Student: A phenylalanine sits among leucines and isoleucines at this site, with a glutamate nearby. The target is an archaeal manganese-dependent transcriptional regulator of the DtxR family.

Target: MDVTETEARYLKIIYRKKHEEGREVNTTGLADSLDVSPGTVTETLQKLDKKDYLNYEPYHGVKLTKIGKEKSKKLLRKHRILETFLVGLLDYKEVEACQEACTLDYHISENVINSICSLLGHPEKCPCGKYIFKNPKKS

Starting minibinder: SRPLKRIAYRLLEAIKNLTGEDDPSAEEIVEELFEEAEKNASDEKDAAKIIIKLIDIVISLYRQAQQ

Co-folded model of the target and the binder:
């Protein structure tokens, strides 16, 4: 079962915190990051757990499954290619590019993202210095 | 609608710079499409389609310029 736009936002944040920053992820930190109540965070984590994207245990935190990690990488790839496009070709500042890429990345197909990536010369990092994941199963 | 409309106008400006033409009807068309999208319950989805079409145009223009 696929993720909603809100759930995709959770997966991207959880992946960044756990796998790129080496930080623990708890409901309070997610609530702060997403500007929502802890109750809303719990509901969303439970939905993602039911979909097998992560395992959520109260007081023990959140752990992405293999499927959750792969989905998160695909979502972050879309986001980071869009950020690079907005900064590099449309003169966005980095903070603005991050914010506006979040409104668009969920809706863009892999084919459009791959075309943008090719136009940009297959960048390895976005303007913020984060890794742009390779297109899985196609390289 | 407001963040996606800003992206649309930035894309139109990129098209203007790449073609050297300022087509005021293009801005009117974008404005009308976003007004239509705002009337629908699927505002974000319809707005994203507009952005994707503009992105395709920009990609095509950049590729032509590289040839």
């Amino acid at each position: 079962m696929d993720v909603t736009e809100t759930e995709a936002r959770y997966l991207k944040i959880i992946y960044r915190k756990k796998h790129e920053e080496g930080r623990e992820v708890n409901t309070t930190g997610l609530a702060d990051s997403l500007d929502v109540s802890p109750g809303t965070v719990t509901e969303t984590l439970q939905k993602l757990d039911k979909k097998d994207y992560l395992n959520y245990e109260p007081y023990h935190g959140v752990k992405l499954t293999k499927i959750g990690k792969e989905k998160s990488k695909k979502l972050l790839r879309k986001h980071r290619i869009l950020e690079t496009f907005l900064v590099g070709l449309l003169d966005y500042k980095e903070v603005e590019a991050c914010q506006e890429a979040c409104t668009l990345d969920y809706h863009i197909s892999e084919n459009v993202i791959n075309s943008i990536c090719s136009l940009l010369g297959h960048p390895e990092k976005c303007p913020c210095g984060k890794y742009i994941f390779k297109n899985p199963k196609k390289s | 609608s407001r963040p996606l409309k800003r992206i649309a106008y930035r894309l139109l400006e990129a098209i203007k710079n790449l073609t050297g033409e300022d087509d005021p009807s293009a801005e009117e068309i974008v404005e009308e499409l976003f007004e239509e999208a705002e009337k629908n319950a699927s505002d974000e989805k319809d707005a994203a389609k507009i952005i994707i079409k503009l992105i395709d145009i920009v990609i095509s223009l950049y590729r032509q310029a590289q040839q």

Tutor: The structures and outcomes are all model predictions, untested by experiment. The 67-residue binder meets the patch around target F85 with helices 1 and 3. Every residue numbered above 67 belongs to the target.

Student: In helix 3, I51 touches target L104, and I59 touches S115, I116 and L119. Is I51→P with I59→M better, worse or a tie?

Tutor: Predicted far worse, with no reliable binding pose. Proline lacks the backbone NH that helices use, so it probably disrupts helix 3.

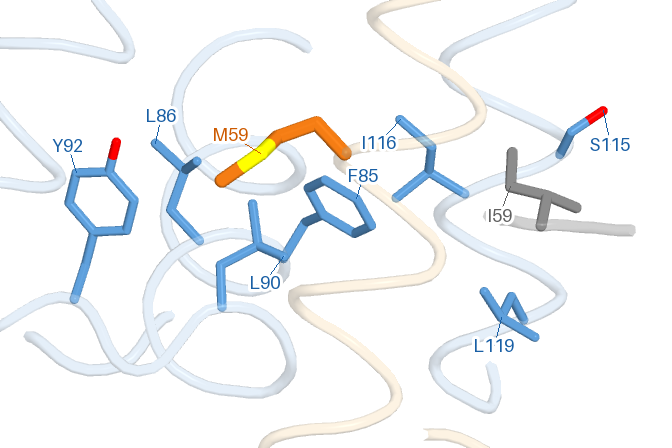
I59→M overlaid on the baseline pose near target S115, I116 and L119, with the old side chain gray, the new orange and target residues blue. Only one of the repeated predictions is pictured each time, with dashes for its possible hydrogen bonds; the text follows the consensus of the predictions, so the two can differ.

Student: In helix 1, I7 meets target E100, R10 touches Y92 and hydrogen-bonds to L90's backbone, and L11 meets F85 and L90. Helix 3's R63 grazes S115, S118 and L119. Do I7→D, R10→S, L11→I and R63→K help or hurt?

Tutor: They're a large predicted liability, leaving the placement uncertain. Aspartate may repel E100, and serine is probably too short to reach L90.

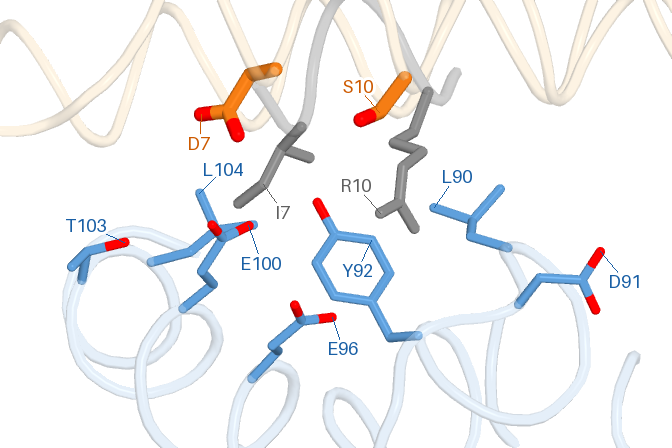
I7→D and R10→S overlaid on the baseline pose near target L90, Y92 and E100.

Student: Along helix 3, A48 contacts target H107, I55 contacts F85 and I116, and Y62 contacts L89 and L119. Do A48→Q, I55→W, Y62→M and R63→V weaken binding?

Tutor: Yes, predicted binding falls sharply, and no convincing complex forms. Tryptophan may crowd F85, though any of the edits could contribute.

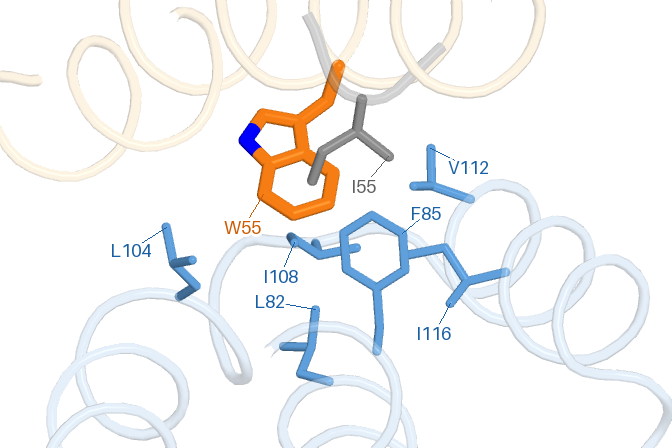
I55→W near target F85 and I116.

Student: In helix 1, P3 touches target T103 and R6 forms a salt bridge with E100; helix 2's E27 has no steady contact. With P3→R, R6→A, E27→R and Y62→K, would the binder hold more firmly?

Tutor: No, far less firmly in the model, with no dependable pose. Losing R6's salt bridge is one possible cause.

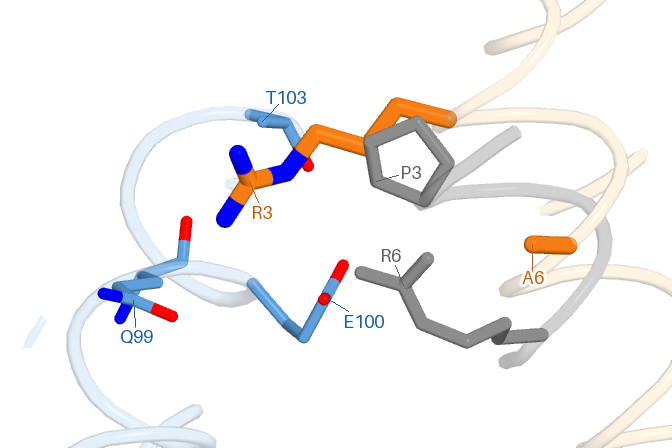
P3→R and R6→A near target Q99, E100 and T103.

Student: Do I7→K, against target E100, and I59→L, against S115, I116 and L119, weaken the interaction?

Tutor: Yes, the computed interaction is much weaker and its geometry uncertain. Lysine could pair with glutamate, but isoleucine's compact nonpolar surface may matter more.

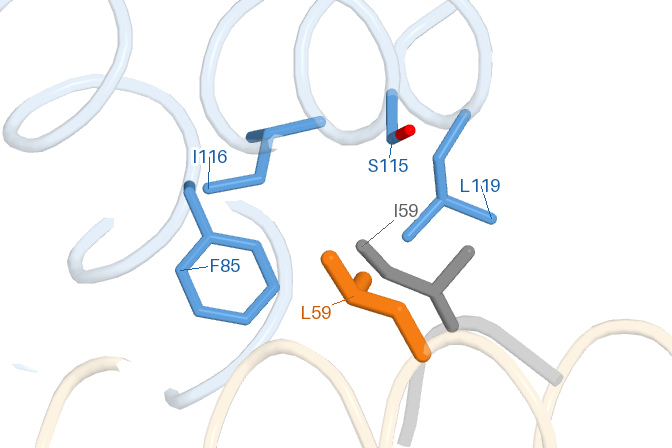
I59→L near target S115, I116 and L119.

Student: A48 rests on target H107, while K53, also in helix 3, lacks steady contact. Any benefit from A48→I with K53→D?

Tutor: Yes, a predicted benefit, and this mutant becomes the baseline for further edits. I48 still meets H107, perhaps covering its ring more fully. D53 has no steady contact, though its charge could contribute.

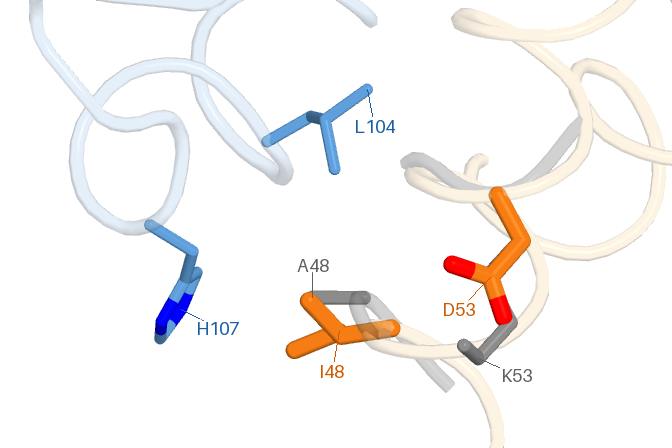
A48→I and K53→D, with target L104 and H107.

Student: Now P3 touches target E100 and T103, and R63 hydrogen-bonds to S115's backbone. I59 and Y62 keep their contacts around L119. How would you tag P3→R, I59→T, Y62→K and R63→L?

Tutor: Predicted better, so all four join the baseline. R3 forms a salt bridge with E100, T59 and K62 keep their predecessors' partners, and L63 lies against L119. Binder I48 gains target T103, I52 gains H107 and D56 gains V112, while R6 loses its bridge and L4 its packing against T103 and L104. The new bridge and broader helix 3 packing plausibly outweigh those losses.

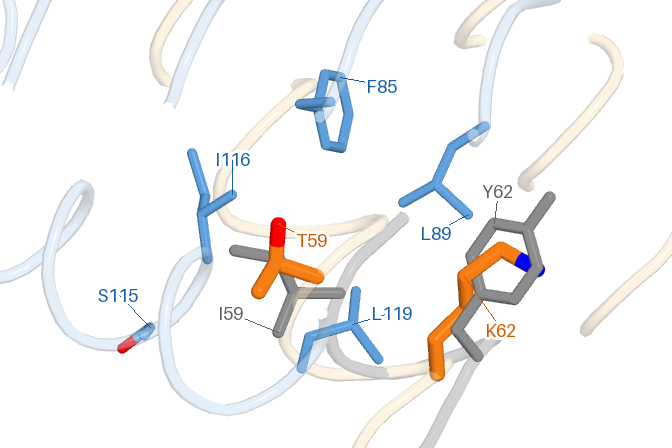
I59→T and Y62→K near target L89, S115, I116 and L119.

Student: I55 sits against target F85 and I116, K62 against L89 and L119, and L63 against L119, which Q66 brushes. Are I55→L, K62→R, L63→P and Q66→N an improvement or a liability?

Tutor: A severe predicted liability. L55 keeps its partners and I48 gains L104, but R62 loses L89, D56 loses V112, and positions 59, 63 and 66 lose L119. Proline probably distorts the helix's end.

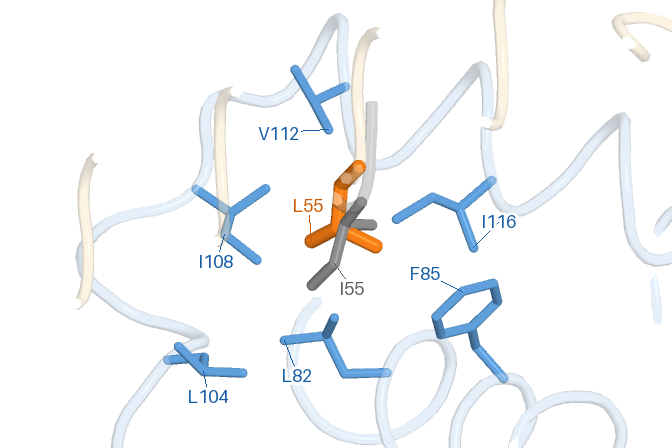
I55→L near target F85 and I116.

Student: I48 contacts target T103 and H107, and D56 contacts V112. Does I48→W with D56→E weaken binding?

Tutor: Yes, in the prediction it does. The binder shifts, putting W48 against L104, I108, V112 and I116, and E56 against L119. R3 gains packing and R6 regains its bridge, but I51 and I52 lose their partners. The large ring may displace them.

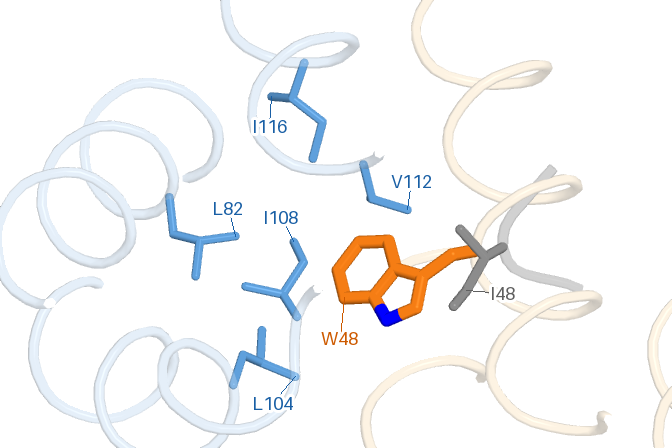
I48→W near target L104, I108, V112 and I116, with the old binder overlaid on the new pose.

Student: R6 only skims target Y92, E96 and E100, while I7 presses on E100. Would R6→P with I7→Q give a firmer hold?

Tutor: No, a far looser predicted hold, with no settled pose. Proline may bend helix 1, and glutamine sacrifices nonpolar surface.

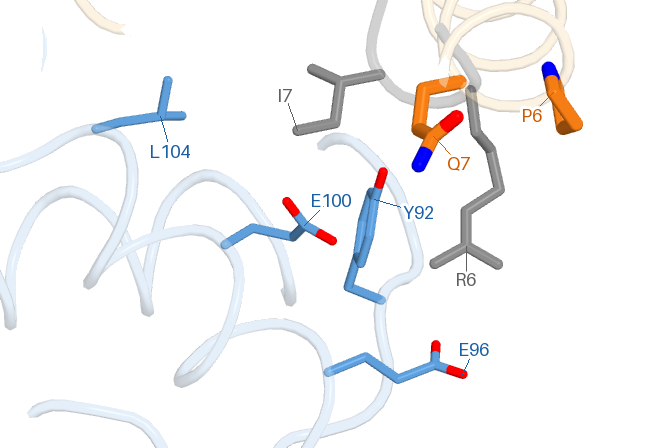
R6→P and I7→Q overlaid on the baseline pose near target Y92, E96 and E100.

Student: R10 engages target L90 and Y92, I51 meets L104, and D56 meets V112. Do R6→S, R10→N, I51→N and D56→S weaken the interaction?

Tutor: Yes, greatly, as modelled. S6 grazes Y92 and S56 keeps V112. N10 touches L90 without the hydrogen bond, and N51 hardly reaches L104. Those two losses are the likeliest causes.

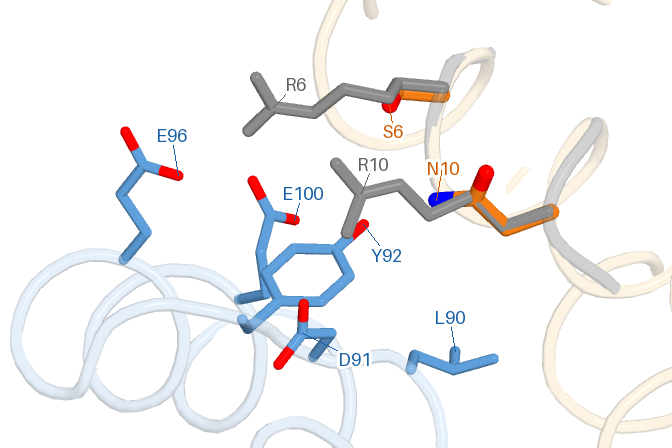
R10→N and R6→S near target L90, Y92 and E100.

Student: R3 pairs with target E100, I52 touches H107 and I108, and L11 and I55 share F85. Any benefit from R3→K, L11→Y, I52→V and I55→P?

Tutor: None; the prediction is far worse and gives no trustworthy pose. Proline likely damages helix 3, and tyrosine may fit poorly beside F85.

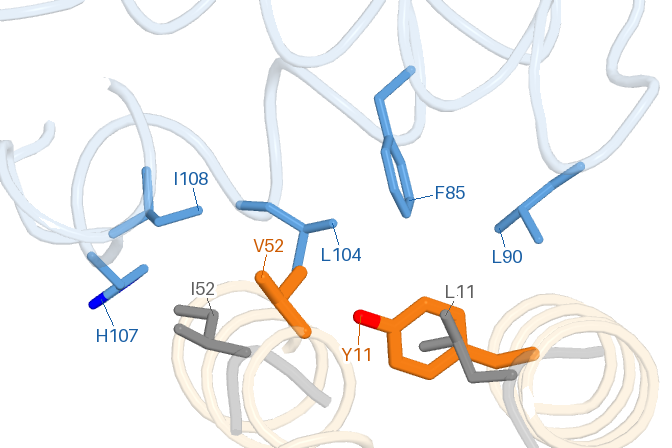
L11→Y and I52→V overlaid on the baseline pose near target F85, L90, H107 and I108.

Student: L4 lightly touches target E100 and T103, near R3 and R6, while L11 covers F85 and L90. Better, worse or tie for R3→K, L4→M, R6→L and L11→K?

Tutor: Predicted far worse, without a clear placement. Burying lysine's charge against those nonpolar residues is probably costly.

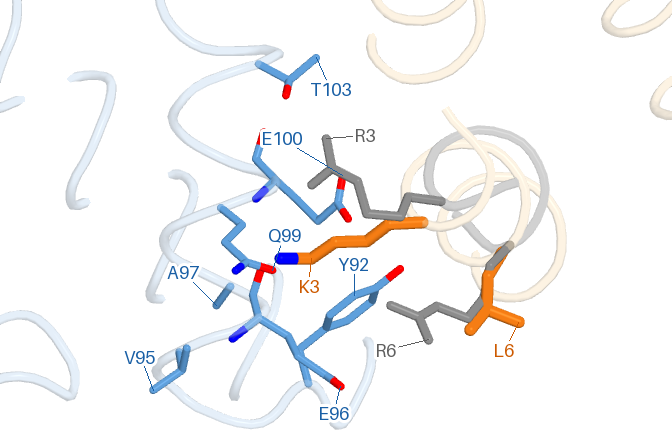
R3→K and R6→L overlaid on the baseline pose near target Y92, E96 and E100.

Student: Does L4→A, beside target E100 and T103, help or hurt when paired with K62→R, on L89 and L119?

Tutor: The pair hurts predicted binding. A4 makes no steady contact, while R62 keeps both partners. These small contact changes don't clearly explain the decline.

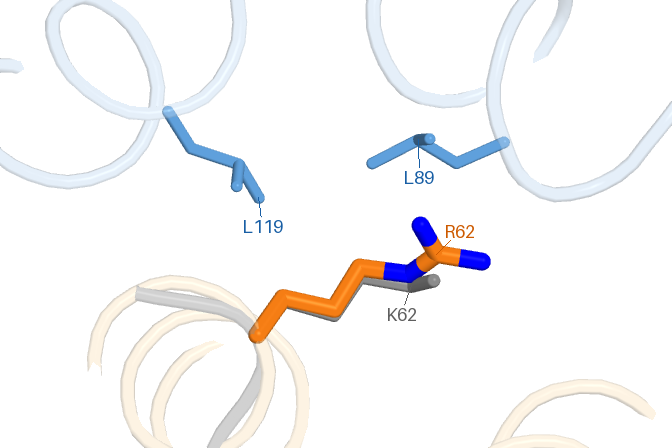
K62→R near target L89 and L119.

Student: Do R3→Q, at target E100, and L11→F, at F85 and L90, weaken binding?

Tutor: Yes, expected binding drops steeply, and the pose is unresolved. Glutamine cannot form a salt bridge, and phenylalanine may be too bulky.

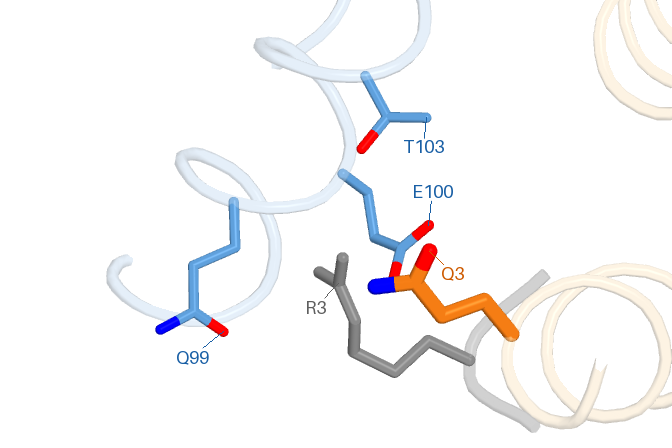
R3→Q near target Q99, E100 and T103.

Student: Helix 2's L33 lacks steady contact, D56 meets target V112, and R6 and Q66 only brush the target. Would R6→A, L33→K, D56→E and Q66→M tighten the hold?

Tutor: No, the predicted hold is about the same, so the baseline stays. E56 keeps V112, A6 grazes Y92 and M66 grazes L119. R6 seems dispensable now that R3 pairs with E100.

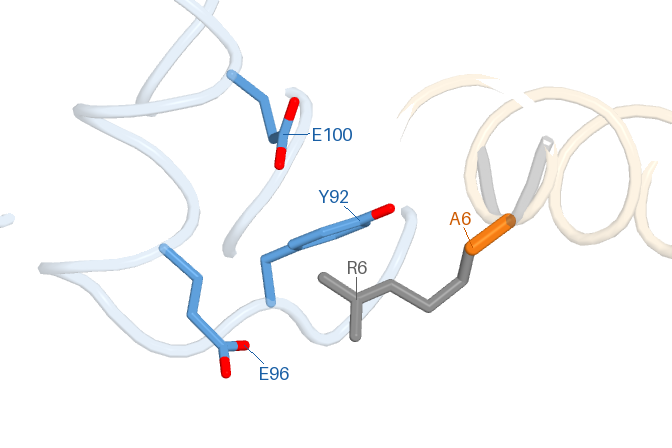
R6→A near target Y92, E96 and E100.

Student: I7 meets target E100, L11 and I55 meet F85, and Q66 skims L119. Do I7→T, L11→W, I55→M and Q66→I weaken the interaction?

Tutor: Yes, the modelled interaction is far weaker. The binder shifts: T7 hydrogen-bonds to E100, and W11 contacts L82, F85, L104, I108 and I116. But M55 and I66 disengage, I48 loses T103, I51 loses L104 and T59 loses L119. Tryptophan apparently takes space that helix 3 needs.

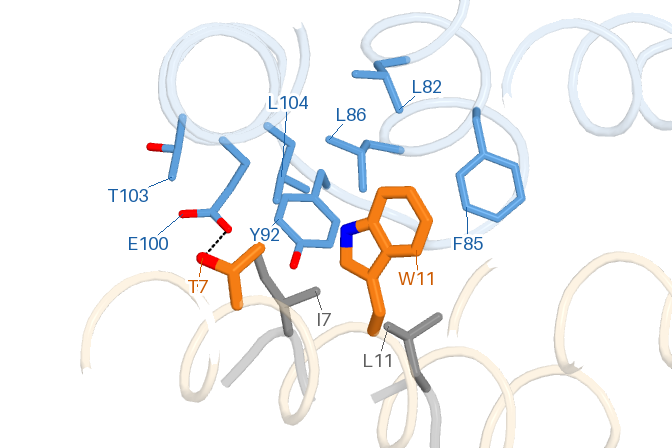
L11→W and I7→T near target L82, F85, E100 and L104.

Student: I51 rests on target L104, and T59 on S115, I116 and L119. Any benefit from I51→M with T59→M?

Tutor: None; they're a large predicted liability, with no reliable pose. Long, flexible methionines may fit poorly where compact, branched residues sit.

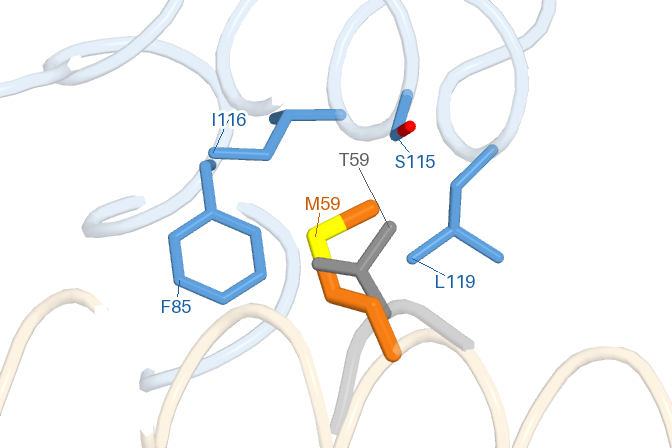
T59→M near target S115, I116 and L119.

Student: R6 grazes target Y92, E96 and E100, and L63 leans on L119. How would you tag R6→Y with L63→T?

Tutor: A predicted tie, so neither is kept. Y6 settles against Y92, but R10 loses that contact and T63 only skims L119. The gain and losses may cancel.

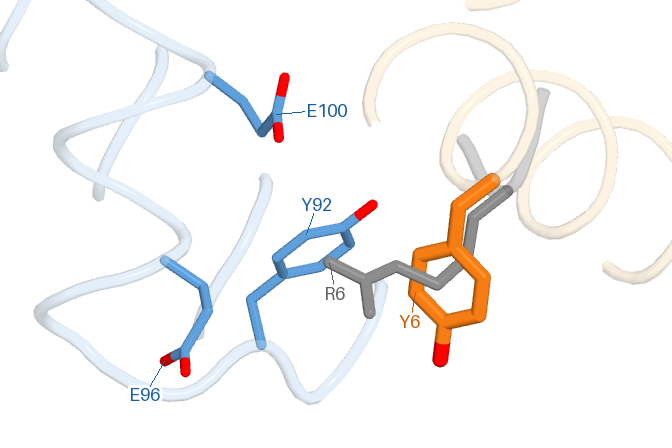
R6→Y near target Y92, E96 and E100.

Student: Which design is best overall?

Tutor: The baseline carrying P3→R, A48→I, K53→D, I59→T, Y62→K and R63→L. It is predicted to be far better than the start, with a confidently modelled interface.

Final sequence: SRRLKRIAYRLLEAIKNLTGEDDPSAEEIVEELFEEAEKNASDEKDAIKIIIDLIDIVTSLKLQAQQ

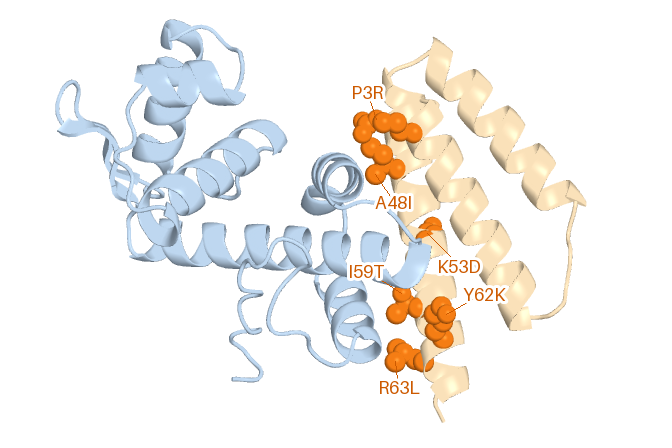
The final complex, with the target pale blue, the binder pale orange and side chains that differ from the start as orange spheres.

Student: What does this target want from a binder?

Tutor: The predictions favor medium-sized, branched nonpolar side chains at the center: binder L11 and I55 on target F85, I51 on L104, I48 and I52 around H107, and I7 beside E100. They favor long basic residues around that center, with R3 pairing with E100, R10 reaching L90's backbone and K62 lying across L89 and L119. Compact T59 and nonpolar L63 also cover L119, and D56 meets V112. Position 6 looks tolerant once R3 is present.

They disfavor prolines inside the contacting helices, aromatic bulk at 11, 48 or 55, and polar replacements at 7, 11 or 51. Every mutant combines edits, so each preference for a single position remains an inference.